Designing a minibinder against a Toprim domain protein

The target is a Toprim domain-containing protein from Candidatus Pacearchaeota.

Target sequence: MNEKLLKEMDNAKGYLIIVEGKKDKWALEQLGFRNIFVIHETGKSLGEKIEQIQQICSKKDKACILTDFDKKGKQMYLLLKSKLNESGVRMYNTLRNSLLKERISHIEGLYKYMEKQEEKNETRRNNS

Starting binder: DLEEMLFSLDQMKLAFEIARKLKENGNYDLYIEMFDLIIDYKKDFKVIKKKFKKYYGDDKSDKAKKVRKMMKDIEKEMEEVIKEFKEWKKQQ

Backbone model:
């Protein structure tokens, strides 16, 4: 198990986690995250969603942007980061950077990575 | 669909706003990064125009009218933002 990643995930649980879709939210909830904002919900403009994020973060210290790491997800990250920085919202980037290092390209992949690491630990324990 | 087109067009408008503020504030490293994003948006915009014409060209709904207006505004603003960047870069 990657102990550094686990610690960074625990630290992030106190922050607002921003994800693209409901599948990402579900995966994070399975990993113990509770404070999650979904960008790709219907009925509101991007500007309105950013205003909602700003209101939430005025009561909390930091936001953690976990959009996918494909081209479109990186573009959304840049827009969100730029706009939230304008309003003084602080970013927690440590977890995002560690996911990039582990080559985890999306949040559903993080859940699968965590399952695979647990499987590996169980196999070693049984062989001992 | 028309909602996905509106969301994409909103992202483009936001990028133009951010780029101009970055230039005004002298944050040139991020200004360059935002310009690269806008160039990608130019490609996306061409795809949106083609799809809109194909599937919603005769659509008279309020939502289609909004998309049509936004595309016209974005096309003009995108040209201006790209021109401003190129002029700025020549002076560097």
């Amino acid at each position: 198990m990657n102990e550094k990643l686990l610690k960074e995930m625990d630290n992030a649980k106190g922050y607002l986690i921003i994800v693209e879709g409901k599948k990402d939210k579900w995966a994070l909830e399975q990993l113990g995250f509770r404070n999650i904002f979904v960008i790709h919900e219907t009925g509101k403009s991007l500007g309105e969603k950013i205003e909602q994020i700003q209101q939430i973060c005025s009561k909390k210290d930091k936001a953690c942007i976990l959009t996918d790491f494909d081209k479109k997800g990186k573009q959304m990250y840049l827009l969100l980061k730029s706009k939230l920085n304008e309003s003084g919202v602080r970013m927690y980037n440590t977890l995002r950077n560690s996911l990039l290092k582990e080559r985890i390209s999306h949040i559903e992949g993080l859940y699968k990575y965590m399952e695979k690491q647990e499987e590996k630990n169980e196999t070693r324990r049984n062989n001992s | 669909d028309l909602e996905e087109m509106l969301f994409s067009l909103d992202q483009m408008k936001l990028a133009f706003e951010i780029a101009r503020k970055l230039k005004e504030n002298g944050n040139y490293d991020l200004y360059i990064e935002m310009f690269d994003l806008i160039i990608d948006y130019k490609k996306d915009f061409k795809v949106i125009k083609k799809k809109f014409k194909k599937y919603y060209g005769d659509d008279k709904s309020d939502k289609a009218k909004k998309v049509r207006k936004m595309m016209k505004d974005i096309e003009k603003e995108m040209e201006e933002v790209i021109k401003e960047f190129k002029e700025w870069k020549k002076q560097q």

All structures and binding outcomes here are computed predictions, not measurements.

1. If the binder carries K21L/E33S/D44N, would you expect stronger or weaker binding? Much weaker, by prediction, than the baseline, the best design so far and here the starting one. The baseline's K21 and D44 form salt bridges with target E86 and K72, and its E33 rests against target L78. The mutations remove all three charges, and the variant cannot be placed reliably on the target. Losing both bridges is a plausible cause.

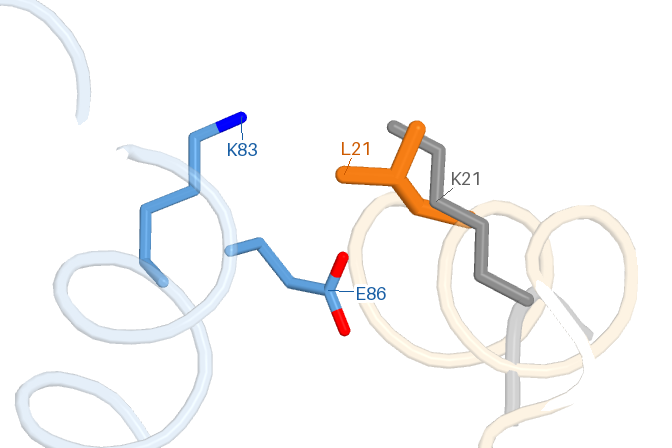
K21L near target K83 and E86, with the old side chain in gray, the new one in orange and target residues in blue. The close-ups each come from a single predicted structure, whose polar contacts are dashed; the discussion ignores those that don't recur across predictions.

2. Up, down or flat: predicted binding after F7L/E17G/E33H/D40R? Far down. Binder F7 normally nestles among target I39, H40, L46 and M76, E17 pairs with target K83, and D40 pairs with target K71 while hydrogen bonding to Q75. Leucine offers less surface than the ring, glycine cannot form a salt bridge, and arginine would face a like charge. With no dependable model of the complex, these remain suspects.

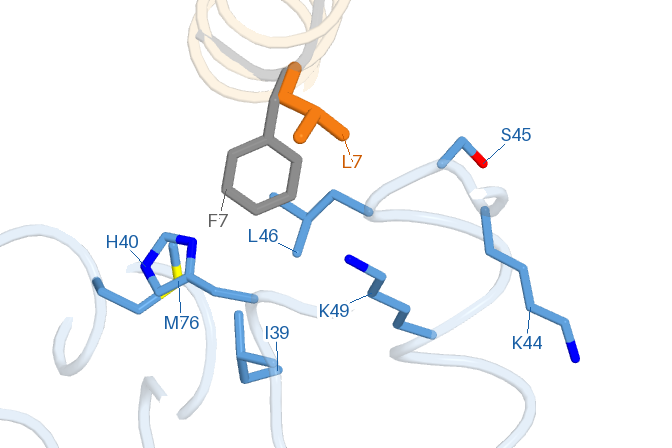
F7L overlaid on the baseline's pose, near target I39, H40, L46 and M76.

3. If we swap in F7Y/D10N/E33Y/D40W, does the binder hold the target any differently? Yes, it is predicted to lose much of its hold, and its position becomes uncertain. Tyrosine brings a hydroxyl to the largely oily site of binder F7, while tryptophan replaces the acid facing target K71 with a bulky ring. Either could hurt. Binder D10 only grazes target S45 and L46, so it has less to lose.

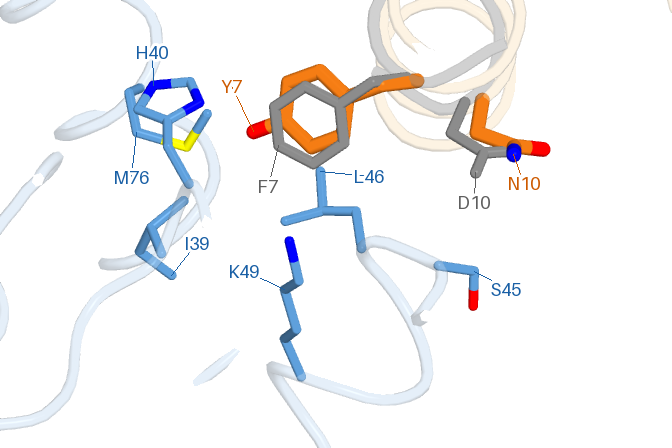
F7Y/D10N overlaid on the baseline's pose, near target I39, H40, S45, L46 and M76.

4. Would F7L/I18K/K21N make a stronger or weaker binder? A far weaker one is predicted, with no convincing placement. The baseline's I18, on the first helix, lies against target L79 and S82. Lysine there would put a charge beside a leucine and near target K83. Meanwhile, asparagine gives up the salt bridge to target E86 and the ring at binder position 7 is gone, so several losses may add up.

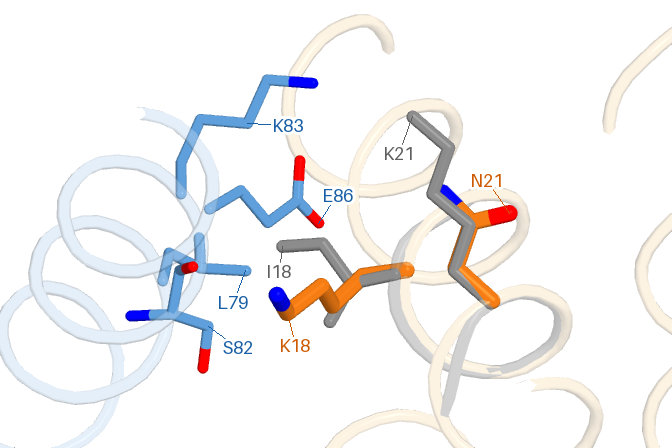
I18K/K21N overlaid on the baseline's pose, near target L79, S82, K83 and E86.

5. Does predicted binding rise, fall or stay level after F7W/L14Y/A15M/I18F? It falls steeply. All four side chains grow along the face of the binder's first helix that meets target L46 and L79. Larger hydrophobic groups help when there is room to fill, but together these may hold the helix away from the target. No trustworthy structure emerges to confirm the crowding.

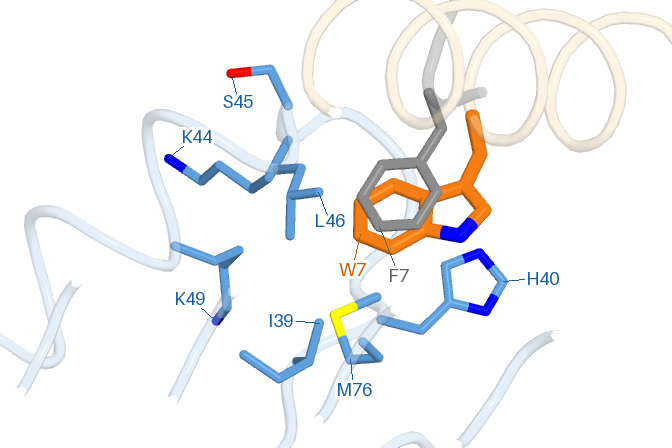
F7W beside target I39, H40, L46 and M76.

6. With E33D/D40L/Y41F, does the binder's grip change? Yes, the predicted grip is much poorer, and the binding arrangement is unresolved. All three sit on the binder's second helix. Aspartate shortens the side chain touching target L78, and leucine can form neither the salt bridge to target K71 nor the hydrogen bond to Q75. Binder Y41, which just brushes target Q75 and L79, loses only its hydroxyl. Their separate effects are unknown.

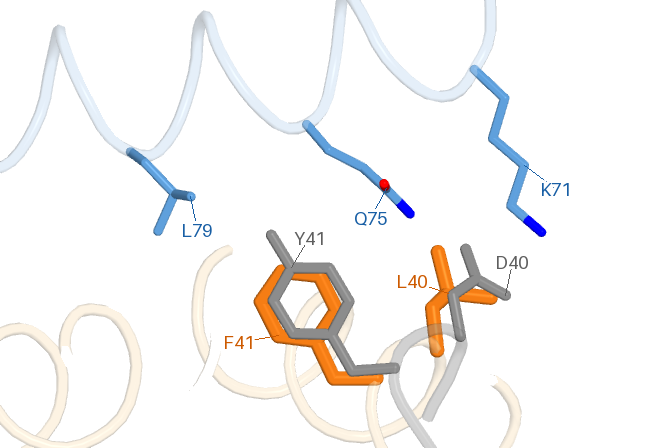
D40L/Y41F near target K71, Q75 and L79.

7. Would you call the F7K/L14E/Y41N variant stronger or weaker? Much weaker, as computed. Binder F7 and L14 both cover target L46, and both become charged, while position 41 trades its ring for a small amide. Charged groups are costly to take out of water and press against a leucine, which may be why the variant finds no credible binding position.

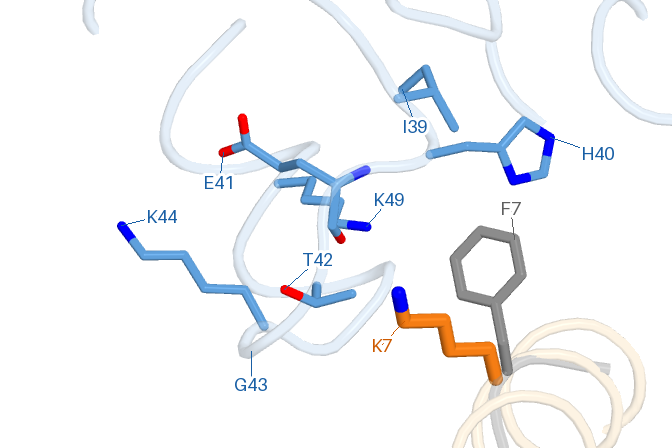
F7K overlaid on the baseline's pose, near target I39, H40, K44 and K49.

8. Which way does predicted binding move after F7W/Q11R/L14E/L37G? Down. Binder W7 still meets target I39, H40 and L46 and adds S45, but misses M76. Binder R11 leaves target L46 and L79 to bridge with E20 and hydrogen bond to the K72 backbone, and binder E14 pairs with target K83. Glycine, however, abandons the contacts binder L37 made with target L78 and L79. The new polar links apparently cannot repay the lost hydrophobic contact.

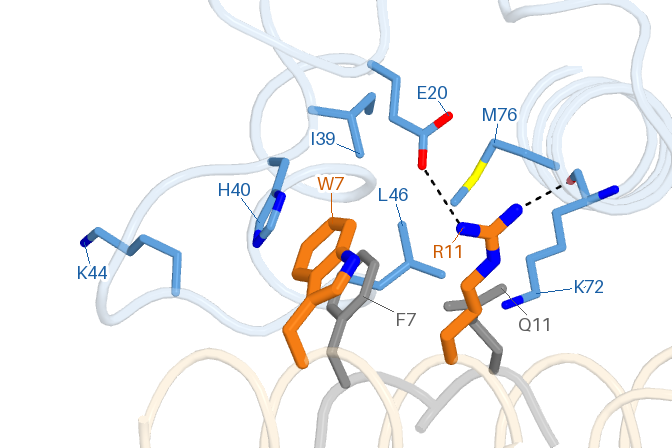
F7W/Q11R near target E20, I39, H40, L46, K72 and M76.

9. If we swap in D10E/K21R/Y41F, does the binder hold on any differently? Yes, it is predicted to hold on better. The longer binder E10 reaches target S45 and hydrogen bonds to the L46 backbone. Binder R21 keeps the salt bridge with target E86 and now lies against that residue too, though it remains near the like charge of K83. Binder F41 settles onto target L79, as does the unchanged L14. These conservative mutations seem to refine the fit together, and all three enter the baseline.

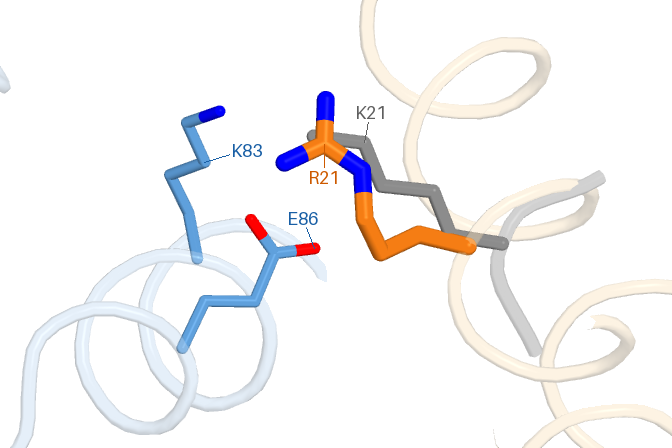
K21R beside target K83 and E86.

10. If L14N/E17Q/L30V/F41W is made, is the result stronger or weaker? Far weaker in the prediction, with no reliable complex to inspect. The baseline's L14 spans target L46, L79 and K83, a stretch that the small, polar asparagine probably covers poorly. Glutamine removes the charge that pairs with target K83, and tryptophan may be too large for the spot beside target L79. Binder L30 has only a glancing contact with target L78 to lose.

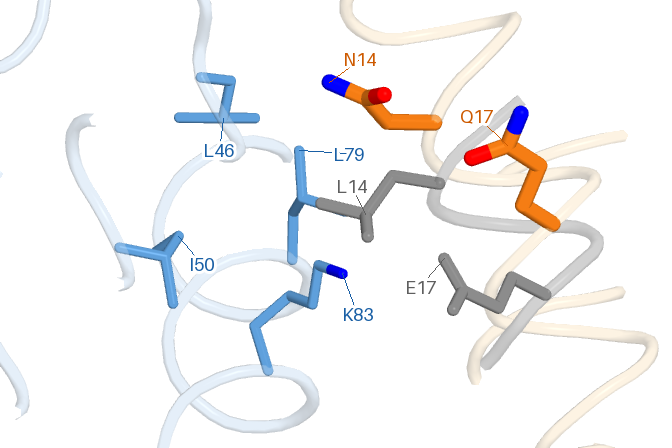
L14N/E17Q near target L46, L79 and K83.

11. Up, down or flat: modelled binding after Q11M/D40Q/F45L? About flat. Binder Q11 touches target M76 and L79, and methionine extends this to L46, K72 and Q75. Binder Q40 exchanges a contact with target K71 for a hydrogen bond to Q75, which binder D44 also gains. Position 45 makes no lasting contact either way, and binder L14 slips off target L79. Gains and losses may cancel, and the baseline stays.

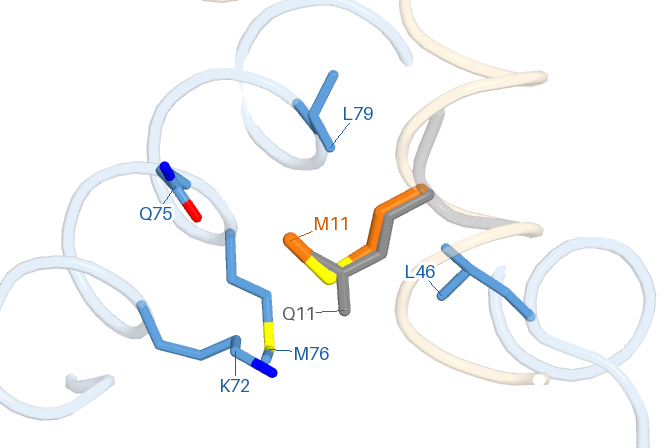
Q11M among target L46, K72, Q75, M76 and L79.

12. Does E17R/I18T/R21K/E33K alter the binder's hold? Yes, the predicted hold is far looser. Reversing the charge at binder position 17 ends the salt bridge with target K83. Binder T18 leaves target L79, K21 touches target E86 without bridging to it, and K33 only skims target L78. Even the unchanged binder L37 loses target L79. Giving up two charge pairs along with hydrophobic cover probably accounts for the drop.

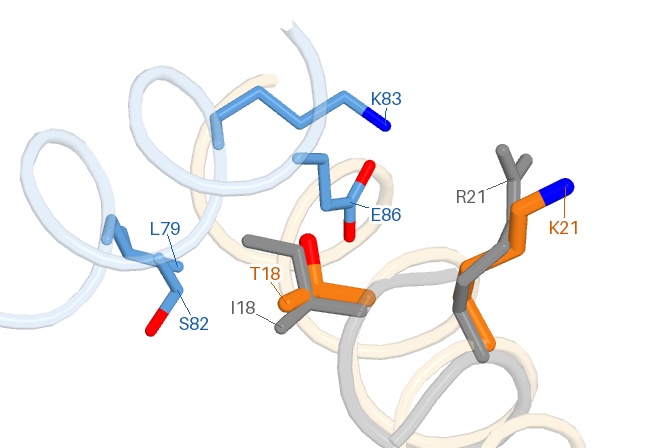
I18T/R21K near target L79, S82, K83 and E86.

13. Would Q11M/R21F/I32E give a stronger or weaker binder? Weaker, the model predicts. Binder M11 keeps target M76 and L79 and adds Q75. Binder F21 leans on target E86, but a ring cannot replace arginine's salt bridge. That loss is a likely contributor, although I32E, which makes no lasting target contact, could also disturb the binder's own fold.

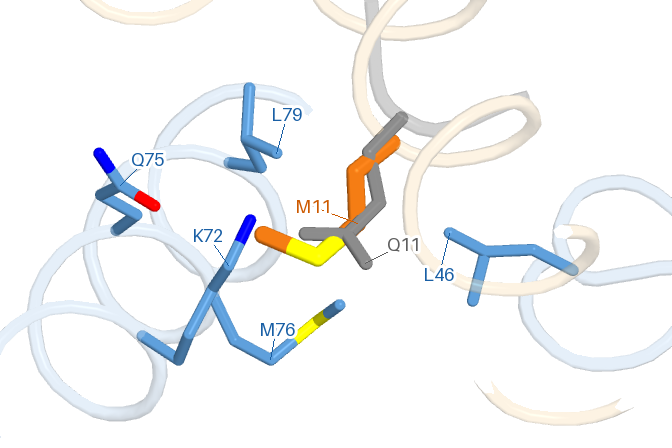
Q11M near target Q75, M76 and L79.

14. Where does computed binding go after E10L/A15T/E33D/D44R? Sharply down, and the binder's placement is in doubt. Leucine cannot make the hydrogen bond from binder E10 to the target L46 backbone, and threonine adds a polar branch near target L79. The contact of binder E33 with target L78 is also at risk. Binder D44 has no persistent partner in this baseline, but arginine there may be repelled by target K71 and K72.

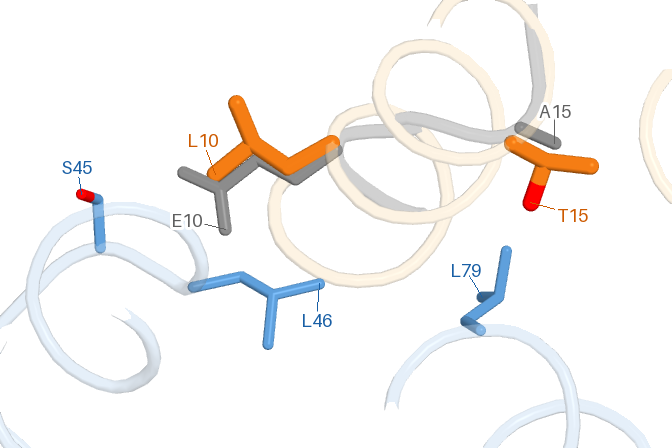
E10L/A15T overlaid on the baseline's pose, near target S45, L46 and L79.

15. If we swap in E3M/E17P/L30Y/D44E, is the target held any differently? Yes, less firmly, by prediction. Binder E44 gains a salt bridge with target K72, but P17 loses the one with target K83, and neither M3 nor Y30 engages the target. Binder L14, I18 and M34 all lose touch with target L79. Proline tends to bend a helix, which could explain that wider loosening and mask any benefit of the new bridge.

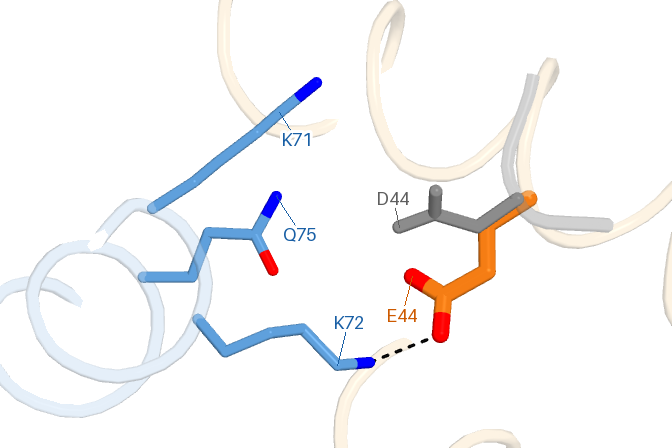
D44E near target K71, K72 and Q75.

16. Stronger or weaker with E10L/E33V/F41W? Predicted binding is much weaker, and no well-supported arrangement appears. The binder again forfeits the hydrogen bond to the target L46 backbone, shortens the side chain beside target L78 and enlarges the ring beside target L79. Although acids give way to hydrophobic residues, added oiliness seems a poor substitute for fit.

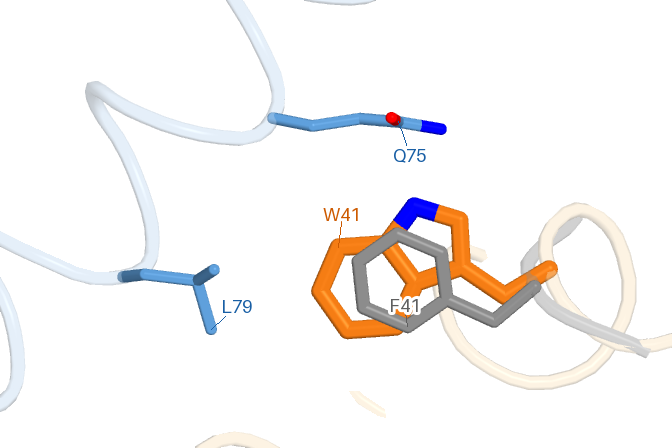
F41W overlaid on the baseline's pose, near target Q75 and L79.

17. Up, down or flat: predicted binding after F7L/I32E/V67I/M71Q? Down. Of the four target residues that binder F7 touches, leucine retains only H40, losing I39, L46 and M76. The other three mutations, on the binder's second and third helices, have no lasting target contact before or after. This points toward the missing ring, though effects on the binder's fold cannot be excluded.

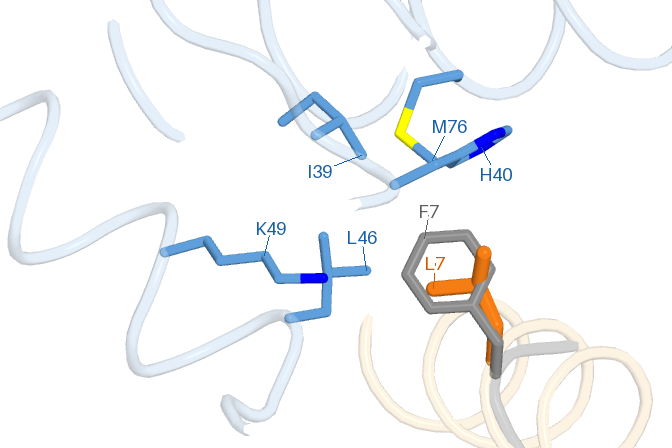
F7L near target I39, H40, L46 and M76.

18. With Q11M/D40Q/D44E/V67I, does the binder hold the target any differently? Yes, it is predicted to hold more tightly. Binder M11 adds target L46 and Q75 to M76 and L79, and binder Q40 hydrogen bonds to Q75. Where binder D44 had no regular partner, the longer E44 bridges to both target K71 and K72 and also hydrogen bonds to Q75. Binder I67 stays off the interface. Since Q11M/D40Q with F45L was level in trial 11, E44 is a plausible source of the gain, but no variant isolates it. All four mutations are kept.

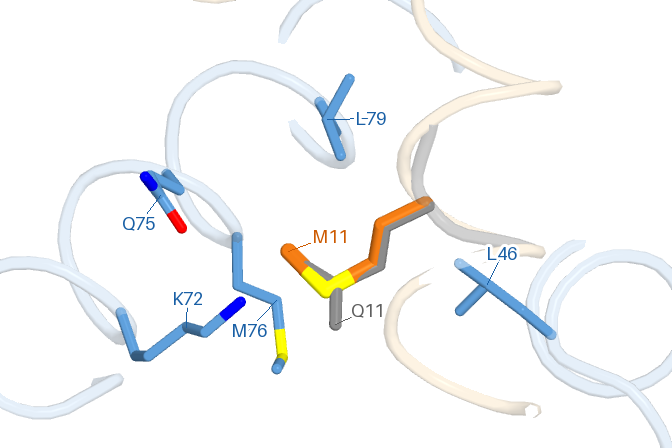
Q11M among target L46, K72, Q75, M76 and L79.

The best design overall comes from trial 18 and carries D10E/Q11M/K21R/D40Q/Y41F/D44E/V67I. Its interface is modelled with confidence, and it is predicted to bind far better than the starting design.

Final binder: DLEEMLFSLEMMKLAFEIARRLKENGNYDLYIEMFDLIIQFKKEFKVIKKKFKKYYGDDKSDKAKKIRKMMKDIEKEMEEVIKEFKEWKKQQ

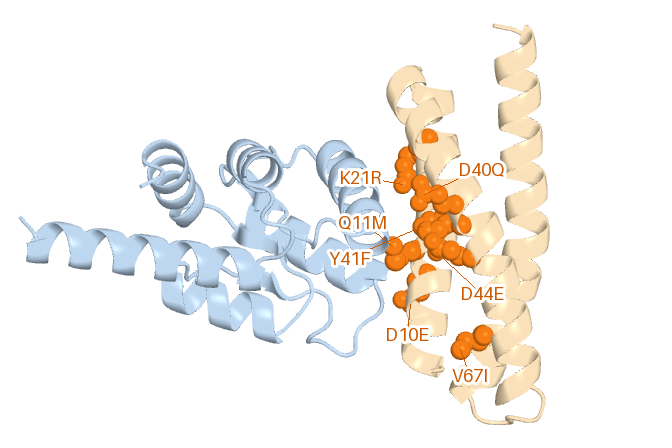
The final complex, with the target in pale blue, the binder in pale orange and the side chains that differ from the start as orange spheres.

What does this target want from a binder? Mutations always came in groups, so the lessons for single positions are inferences. The predictions favor two helices covering the hydrophobic patch of target L46, M76, L78 and L79. On the binder's first helix, that means phenylalanine at 7, reaching target I39 and H40 as well, followed by M11, L14 and I18. On the second, M34, L37 and F41 gather around target L79, with E33 against target L78.

Around this patch, the predictions favor long polar side chains matched to their partners. Binder E10 reaches the target L46 backbone, E17 pairs with target K83, R21 with target E86, and E44 with target K71 and K72, while Q40 hydrogen bonds to target Q75.

They disfavor variants that replace binder F7, E17 or E33, put polar residues or large rings at 14 and 18, or drop the positive charge at 21. Tryptophan at 41, glycine or proline within the contact helices, and positive charges facing the target's lysines are also best avoided, as each appears only in designs with weaker predicted binding.